# Nanobody recognition of a carboxypeptidase-like regulatory domain

The target was a carboxypeptidase-like regulatory domain-containing protein from Seonamhaeicola.

Target sequence: MKTIKLLLLLFFVGNSYLHAQKITGKVSSSKKGLHAVKVYLKGTAKESTTDKSGLFTIENVEPGTYTIVASYDGYKNVEKEITVEGHVTIIRLVLKEDES

Starting nanobody, numbered sequentially along the chain: QVQLVETGGGLVQAGGSLRLSCAASGSTDDILAMGWFRQAPGKEREFVATIYWGGSSTYYADSVKGRFTISRDNGKNMVYLQMHSLKPEDTAIYYCAAASSDATGREEDYDYWGQGTQVTVSS

Folding the sequences together gives this model.
């Protein structure tokens, strides 16, 4: 697994000069955007908070594989593995209420 | 669901300009991104541009960077593709598309599609 990811990173670096990328997206529950959700890349200082429509942007992300986390009171945390490697990274995160 | 209707296609000379419009209607609250793809005769549909629905972040295929600009009008649920410095190789059917889940510039990421509008660039 690490070997495959390392090969992908080496290929990416060999094809172009690495540039900081951005991650954009939406956090929702039952198709409704959630306001004020904390969204961050695990193990980094990169984070954001969703707006009133549930939209977020994380700036200045180096190419690589990350675990993106959405955290919101009353909901189960969501973690998703994402790869930032190209020119488009737009992510949807779906939260579920903690329990009835 | 979401309905997309493209307008603005036509015939234009090389070096010319054209602006495509896409009107979105229906259940648009779930749209995460909207964009444009194109398909030339005998070729597969290819990515042109996409815009993040939450702001001004835009993304372009290398072949159109610096010549095409994607934009949106939130008040009208409209997405535009402004095309400048058009070349004969830009000749294609242009499709508006919308994604409600992750979008990485791949056709399979987009859930909703318009019927397409023809752009023809003559020498």
């Amino acid at each position: 697994m690490k070997t495959i990811k390392l090969l992908l990173l080496l290929f990416f670096v060999g094809n172009s000069y690495l540039h900081a990328q951005k991650i954009t997206g939406k956090v929702s529950s039952s198709k409704k955007g959630l306001h004020a959700v904390k969204v961050y890349l695990k193990g980094t200082a990169k984070e954001s908070t969703t707006d009133k429509s549930g939209l977020f942007t994380i700036e200045n992300v180096e190419p690589g594989t990350y675990t993106i986390v959405a955290s919101y009171d009353g909901y189960k945390n969501v973690e998703k593995e994402i790869t930032v490697e190209g020119h488009v990274t737009i992510i949807r995160l779906v939260l579920k209420e903690d329990e009835s | 669901q979401v309905q997309l209707v493209e307008t603005g296609g036509g015939l234009v000379q090389a070096g010319g300009s054209l602006r495509l419009s896409c009107a979105a209607s229906g259940s648009t609250d779930d749209i995460l991104a909207m964009g444009w793809f194109r398909q030339a005769p005998g070729k597969e549909r290819e990515f042109v541009a996409t815009i993040y629905w939450g702001g001004s972040s835009t993304y372009y295929a290398d072949s159109v960077k610096g010549r095409f600009t994607i934009s949106r009008d939130n008040g009208k649920n409209m997405v535009y593709l402004q095309m400048h410095s058009l070349k004969p190789e830009d000749t294609a059917i242009y499709y508006c598309a919308a994604a409600s889940s992750d979008a990485t510039g791949r056709e399979e990421d987009y859930d909703y599609w318009g019927q397409g509008t023809q752009v023809t660039v003559s020498s």

All structures and binding effects described here were computed, and none was measured.

## CDR2 and the strand around target T24

The first variant changed Y to F at position 59, in the binder's CDR2, and ranked about level with the starting design. Y59 had hydrogen-bonded to target T24 and rested against K22, V88 and I90. Phenylalanine, which lacks the hydroxyl, lost the bond but kept the packing and added target H87, perhaps in compensation. The starting design remained the baseline.

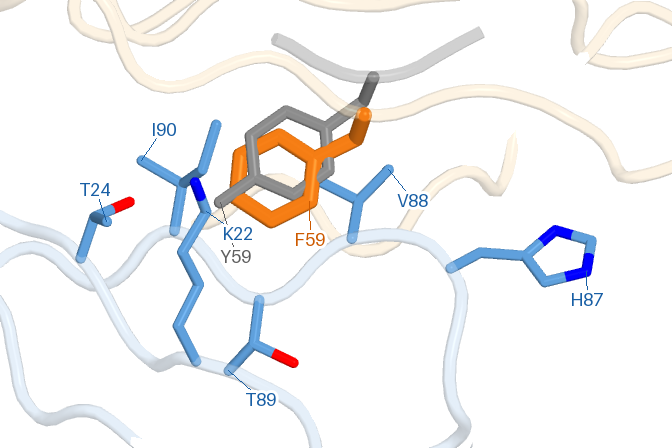
Y to F at position 59, with the old side chain in gray, the new one in orange, and target K22, T24, H87, V88, T89 and I90 in blue. The close-ups each come from a single predicted structure, whose polar contacts are dashed; the description keeps to bonds found in a majority of the models.

Changing S to T at position 57, also in CDR2, was predicted to boost binding, and this variant became the baseline. Serine had only grazed target K22 and T24, whereas threonine, with its extra methyl group, packed against T24. Binder Y59 also gained a hydrogen bond to the backbone of target T89, while binder L32 lost contact with target I91. A closer fit of CDR2 plausibly explained the gain.

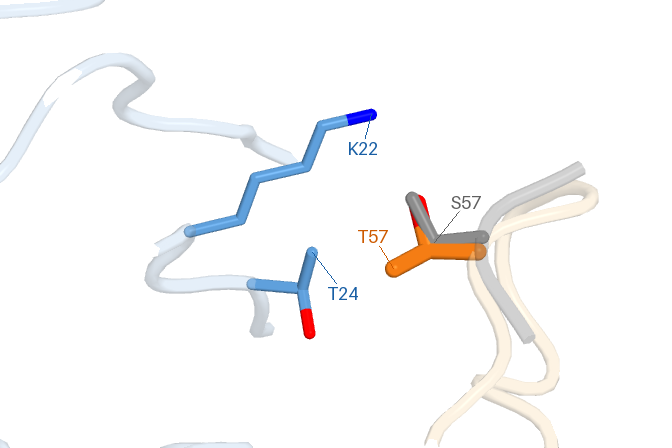
S to T at position 57, beside target K22 and T24.

## CDR2 and CDR3 along target V88 to R92

A variant combining T to W at position 50 in CDR2 with D to S at position 102 in CDR3 scored far below the baseline. T50 had lain against target V88. D102 had formed a salt bridge with target K80, touched I91 and hydrogen-bonded to the backbone of R92. The new complex could not be modelled reliably, so its contacts were unknown. Tryptophan may have been too bulky, and serine could not form a salt bridge, but their effects were not separated.

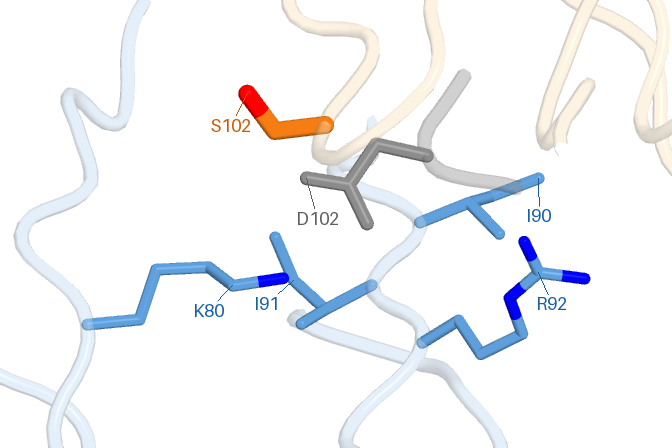
D to S at position 102, with target K80, I90, I91 and R92.

Two CDR3 mutations, S to R at position 101 and A to R at position 103, together underperformed in silico. Position 101 stayed at the margin of the interface. R103 kept the main-chain hydrogen bond to target I90 but lost alanine's packing against that residue. The nanobody shifted, making some new contacts while its F47 and T50 left target V88 and its L32 left R92. Two long, positive side chains may have been hard to accommodate near the nonpolar I90 and positive R92 of the target.

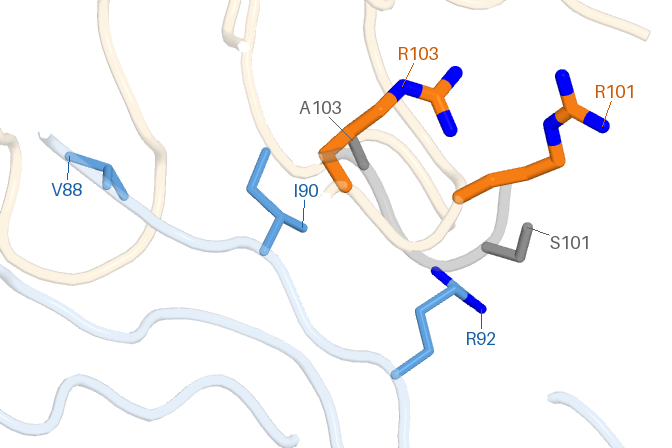
A to R at position 103 and S to R at position 101, near target V88, I90 and R92.

## The CDR2 tyrosines

The mutation of Y to F at position 59 was then repeated with binder T57 in place, and it ranked lower than the baseline. F59 again packed against target K22, H87, V88 and I90. This time, however, the tyrosine it replaced had bonded to the backbone of target T89 as well as to T24. The hydroxyl had apparently become more valuable, suggesting that a neighboring change can alter the cost of a mutation.

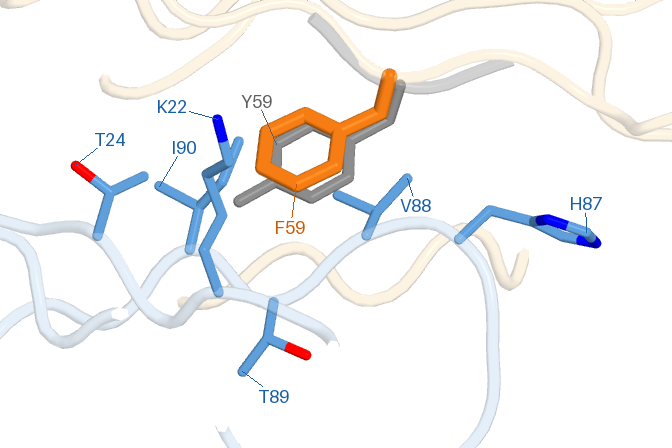
Y to F at position 59, among target K22, T24, H87, V88, T89 and I90.

Y to M at position 52 in CDR2, made with S to D at position 101 in CDR3, outperformed the baseline in silico by a large margin, and both mutations were carried forward. Methionine kept the packing against target T24, G25 and I90, but gave up tyrosine's contact with L55 and its hydrogen bonds to the backbone of G25 and F56. D101, like serine, only brushed target R92. Elsewhere, the backbone of binder T58 bonded to target K22 and binder Y59 gained packing against K22 and H87, while binder T50 and A103 lost theirs against V88 and I90, respectively.

A flexible methionine may have let CDR2 settle better, and aspartate may have complemented the charge of target R92. Neither mutation could be credited alone.

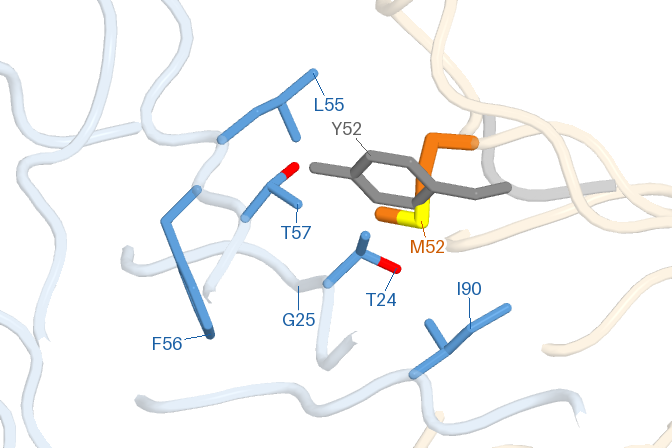
Y to M at position 52, with target T24, G25, L55, F56 and I90.

The next variant paired Y to R at position 59 with S to G at position 100 in CDR3, and was predicted to diminish binding sharply. Y59 had by then spanned target K22, T24, H87, V88, T89 and I90 through packing and hydrogen bonds. Arginine reached only H87, and the bond from binder T58 to target K22 disappeared. G100 preserved the backbone bond to target R92, and a few contacts formed nearby. Losing the aromatic bridge between two target segments was a likely cause, although glycine may also have loosened CDR3.

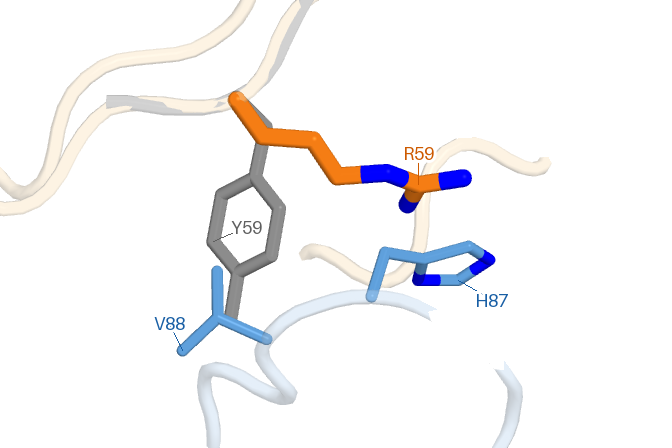
Y to R at position 59 near target H87 and V88, with the old binder laid onto the new pose.

## CDR3 and CDR2 around target H87 to I91

With D to Y at position 102 and G to A at position 105, both in CDR3, the design scored above the baseline and replaced it. Y102 gave up the salt bridge to target K80 and the bond to the R92 backbone. It kept contact with I91, added T89 and hydrogen-bonded to the backbone of T83. A105 packed against target H87, where glycine had merely skimmed V88.

The other loops adjusted too. Binder L32 met target I91, binder A33 met I90 and binder T57 bonded to T24, although contacts with target K22 and between binder F47 and target V88 were lost. Broader packing seemed to outweigh the lost charge pair, but the share of each mutation was unknown.

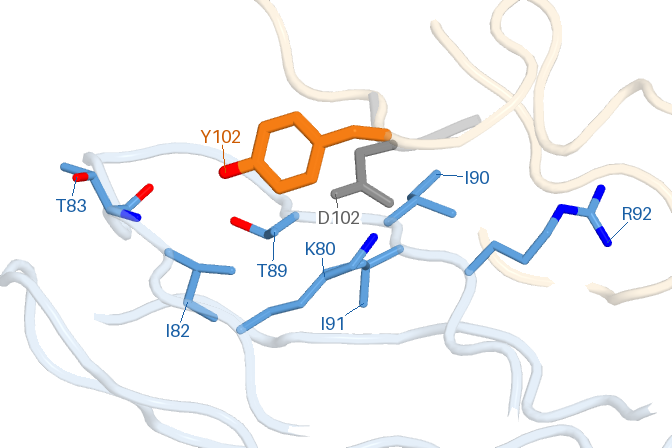
D to Y at position 102, with target K80, T83, T89, I91 and R92.

G to L at position 55 in CDR2, combined with A to G at position 103, ranked far lower. The new leucine packed against the target's own L55, and G103 retained the main-chain bond to target I90. Only the hydrogen bond from binder T57 to target T24 was lost, so the contacts did little to explain so large a drop. Removing a glycine from one loop and adding one to another may have disturbed their preferred shapes.

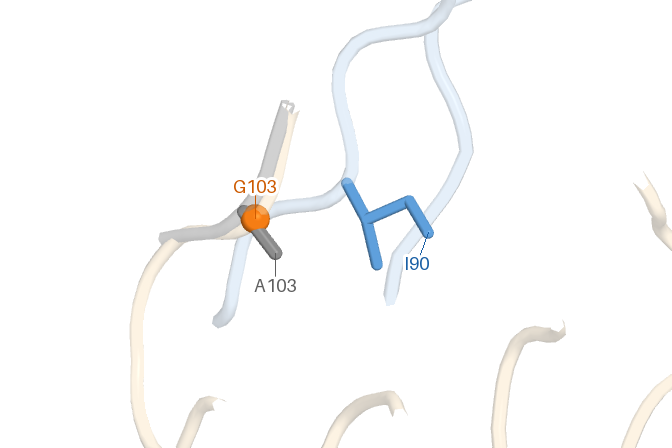
A to G at position 103, beside target I90.

On its own, Y to V at position 59 underperformed in silico. In this baseline, the tyrosine had hydrogen-bonded to the backbone of target G86 and lain against H87 and V88. Valine retained only V88, while binder A33 lost target I90 and binder T104 lost H87. A short nonpolar side chain apparently could not replace the reach of the ring and its hydroxyl.

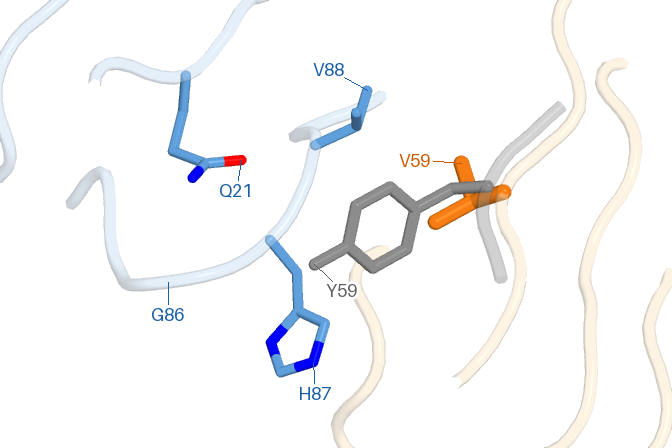
Y to V at position 59, with target Q21, G86, H87 and V88.

## The rim near target R92, K26 and K31

Mutating D to N at position 101 left predicted binding essentially unchanged, and the baseline was kept. Both residues paired with target R92 through a backbone-to-backbone hydrogen bond, which needs no particular side chain. The negative charge therefore seemed dispensable in this setting.

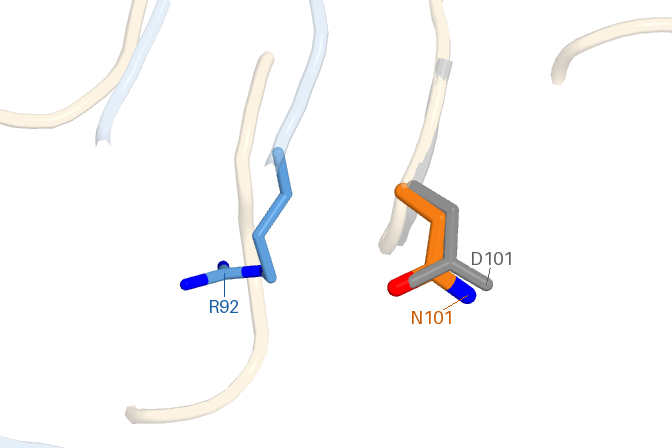
D to N at position 101, beside target R92.

In CDR2, G to N at position 54 scored on a par with the baseline and was not adopted. Glycine had scarcely reached target L55, and asparagine made only glancing contact with K26 and L55. The added amide found no hydrogen-bonding partner on the target, consistent with a peripheral position.

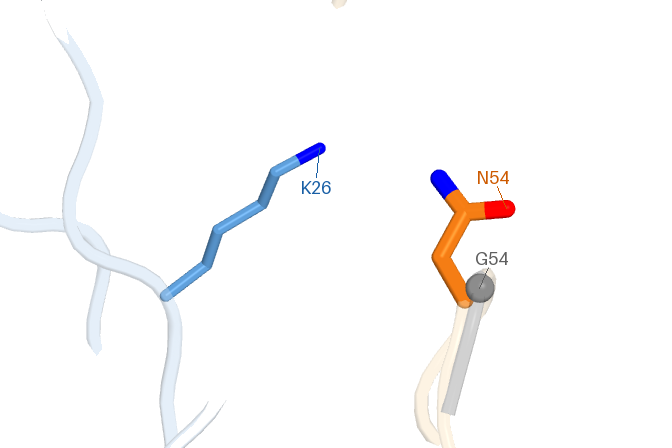
G to N at position 54, near target K26.

A variant with D to E at position 30, in CDR1, ranked about the same, so aspartate stayed. The longer glutamate kept the backbone bond to target R92 but lost the salt bridge to K31. Binder D29 took over that bridge, suggesting that the adjacent acidic residues could stand in for each other.

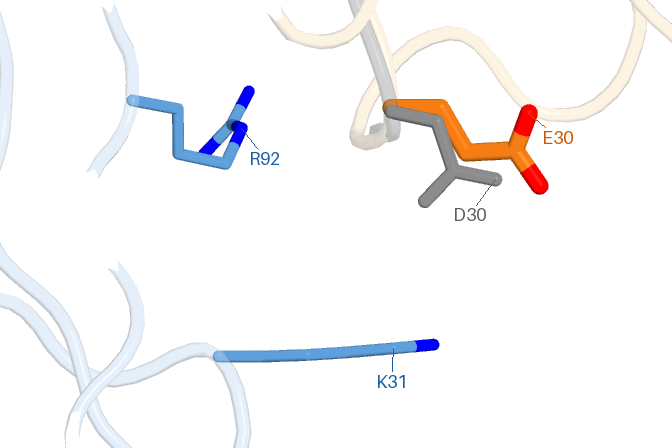
D to E at position 30, with target K31 and R92.

## The small residues facing target V88 and I90

Together, A to Y at position 33 in CDR1 and A to F at position 103 in CDR3 scored far below the baseline. A33 had packed against target I90, and A103 had bonded to its backbone. No trustworthy arrangement of the complex emerged for this variant. Two aromatic rings may have overcrowded the space around I90, though either alone might have been responsible.

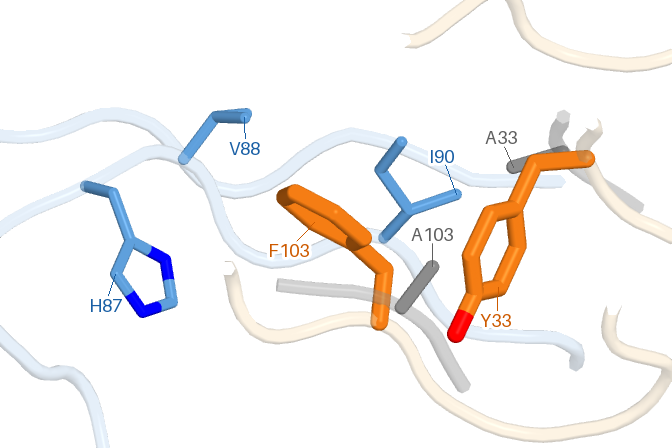
A to F at position 103 and A to Y at position 33, with target H87, V88 and I90.

The single mutation of T to S at position 50 was predicted to diminish binding. Both side chains made only marginal contact with target V88 and I90, so direct contacts did not explain the result. Binder T57, however, lost its hydrogen bond to target T24. The methyl group of T50 may have helped hold CDR2 in position.

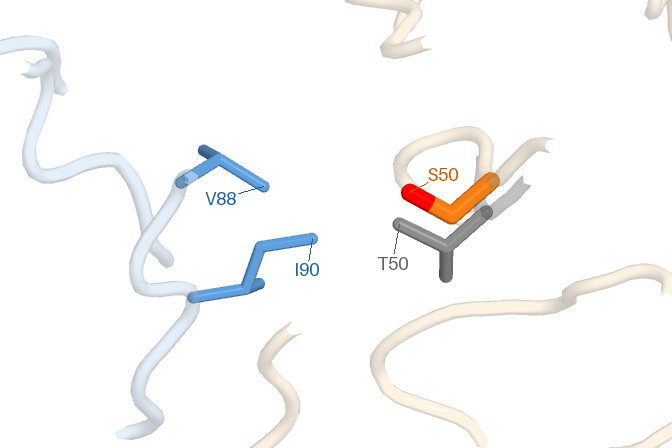
T to S at position 50, near target V88 and I90.

## The edges at target L55 and E85

G to M at position 54 in CDR2, paired with R to Y at position 106 in CDR3, ranked alongside the baseline and was not carried forward. Methionine, like asparagine before it, hardly engaged target K26 and L55. Y106 exchanged arginine's salt bridge with target E85 for a hydrogen bond to it and packing against E85 and H87, possibly an even trade.

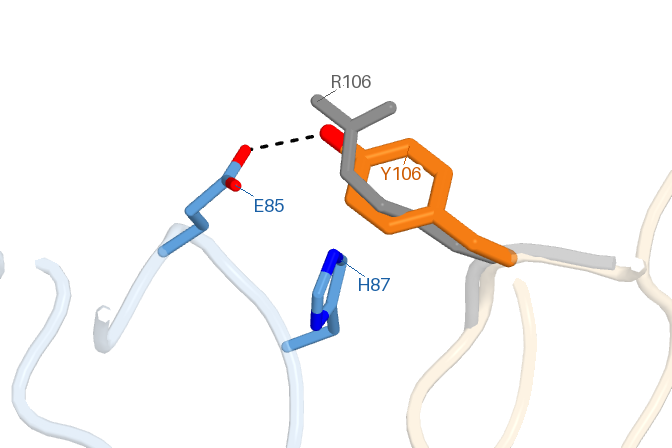
R to Y at position 106, beside target E85 and H87.

## The interface as a whole

The best design ranked far higher than the starting nanobody, and its interface was predicted with confidence. It carried Y to M at position 52, S to T at position 57, S to D at position 101, D to Y at position 102 and G to A at position 105.

Final sequence: QVQLVETGGGLVQAGGSLRLSCAASGSTDDILAMGWFRQAPGKEREFVATIMWGGSTTYYADSVKGRFTISRDNGKNMVYLQMHSLKPEDTAIYYCAAASDYATAREEDYDYWGQGTQVTVSS

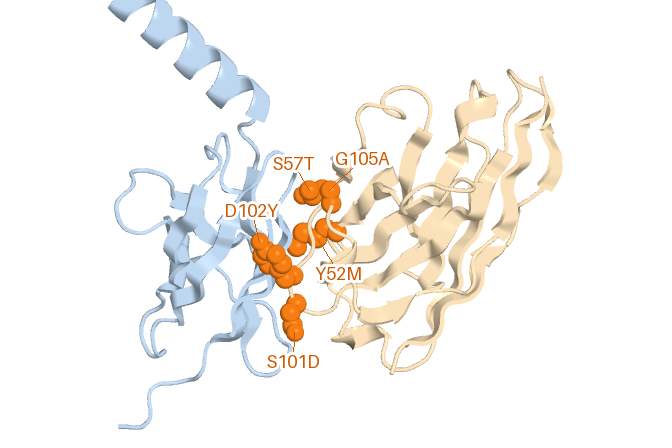
The final complex, with the target in pale blue, the binder in pale orange and side chains that differ from the start as orange spheres.

The predictions favored a binder that followed the target strand from T89 to R92, with main-chain hydrogen bonds from binder positions 100, 101 and 103 and nonpolar L32, A33 and M52 around target I90. They preferred threonine at binder positions 50 and 57, the latter against target T24, and tyrosine at position 59 beside target H87 and V88. Binder Y102 against target T89 and I91, and A105 against H87, were favored as a pair, as were M52 and D101. Binder positions 30, 54, 101 and 106 tolerated some variation.

The predictions argued against replacing Y59 once T57 was present, and against trimming T50 to serine. They also disfavored every variant that put a bulky residue at position 33 or 50, or replaced A103. Those mutations always came with a second one, so the preference for small side chains there, and for alanine over glycine at position 103, remained an inference.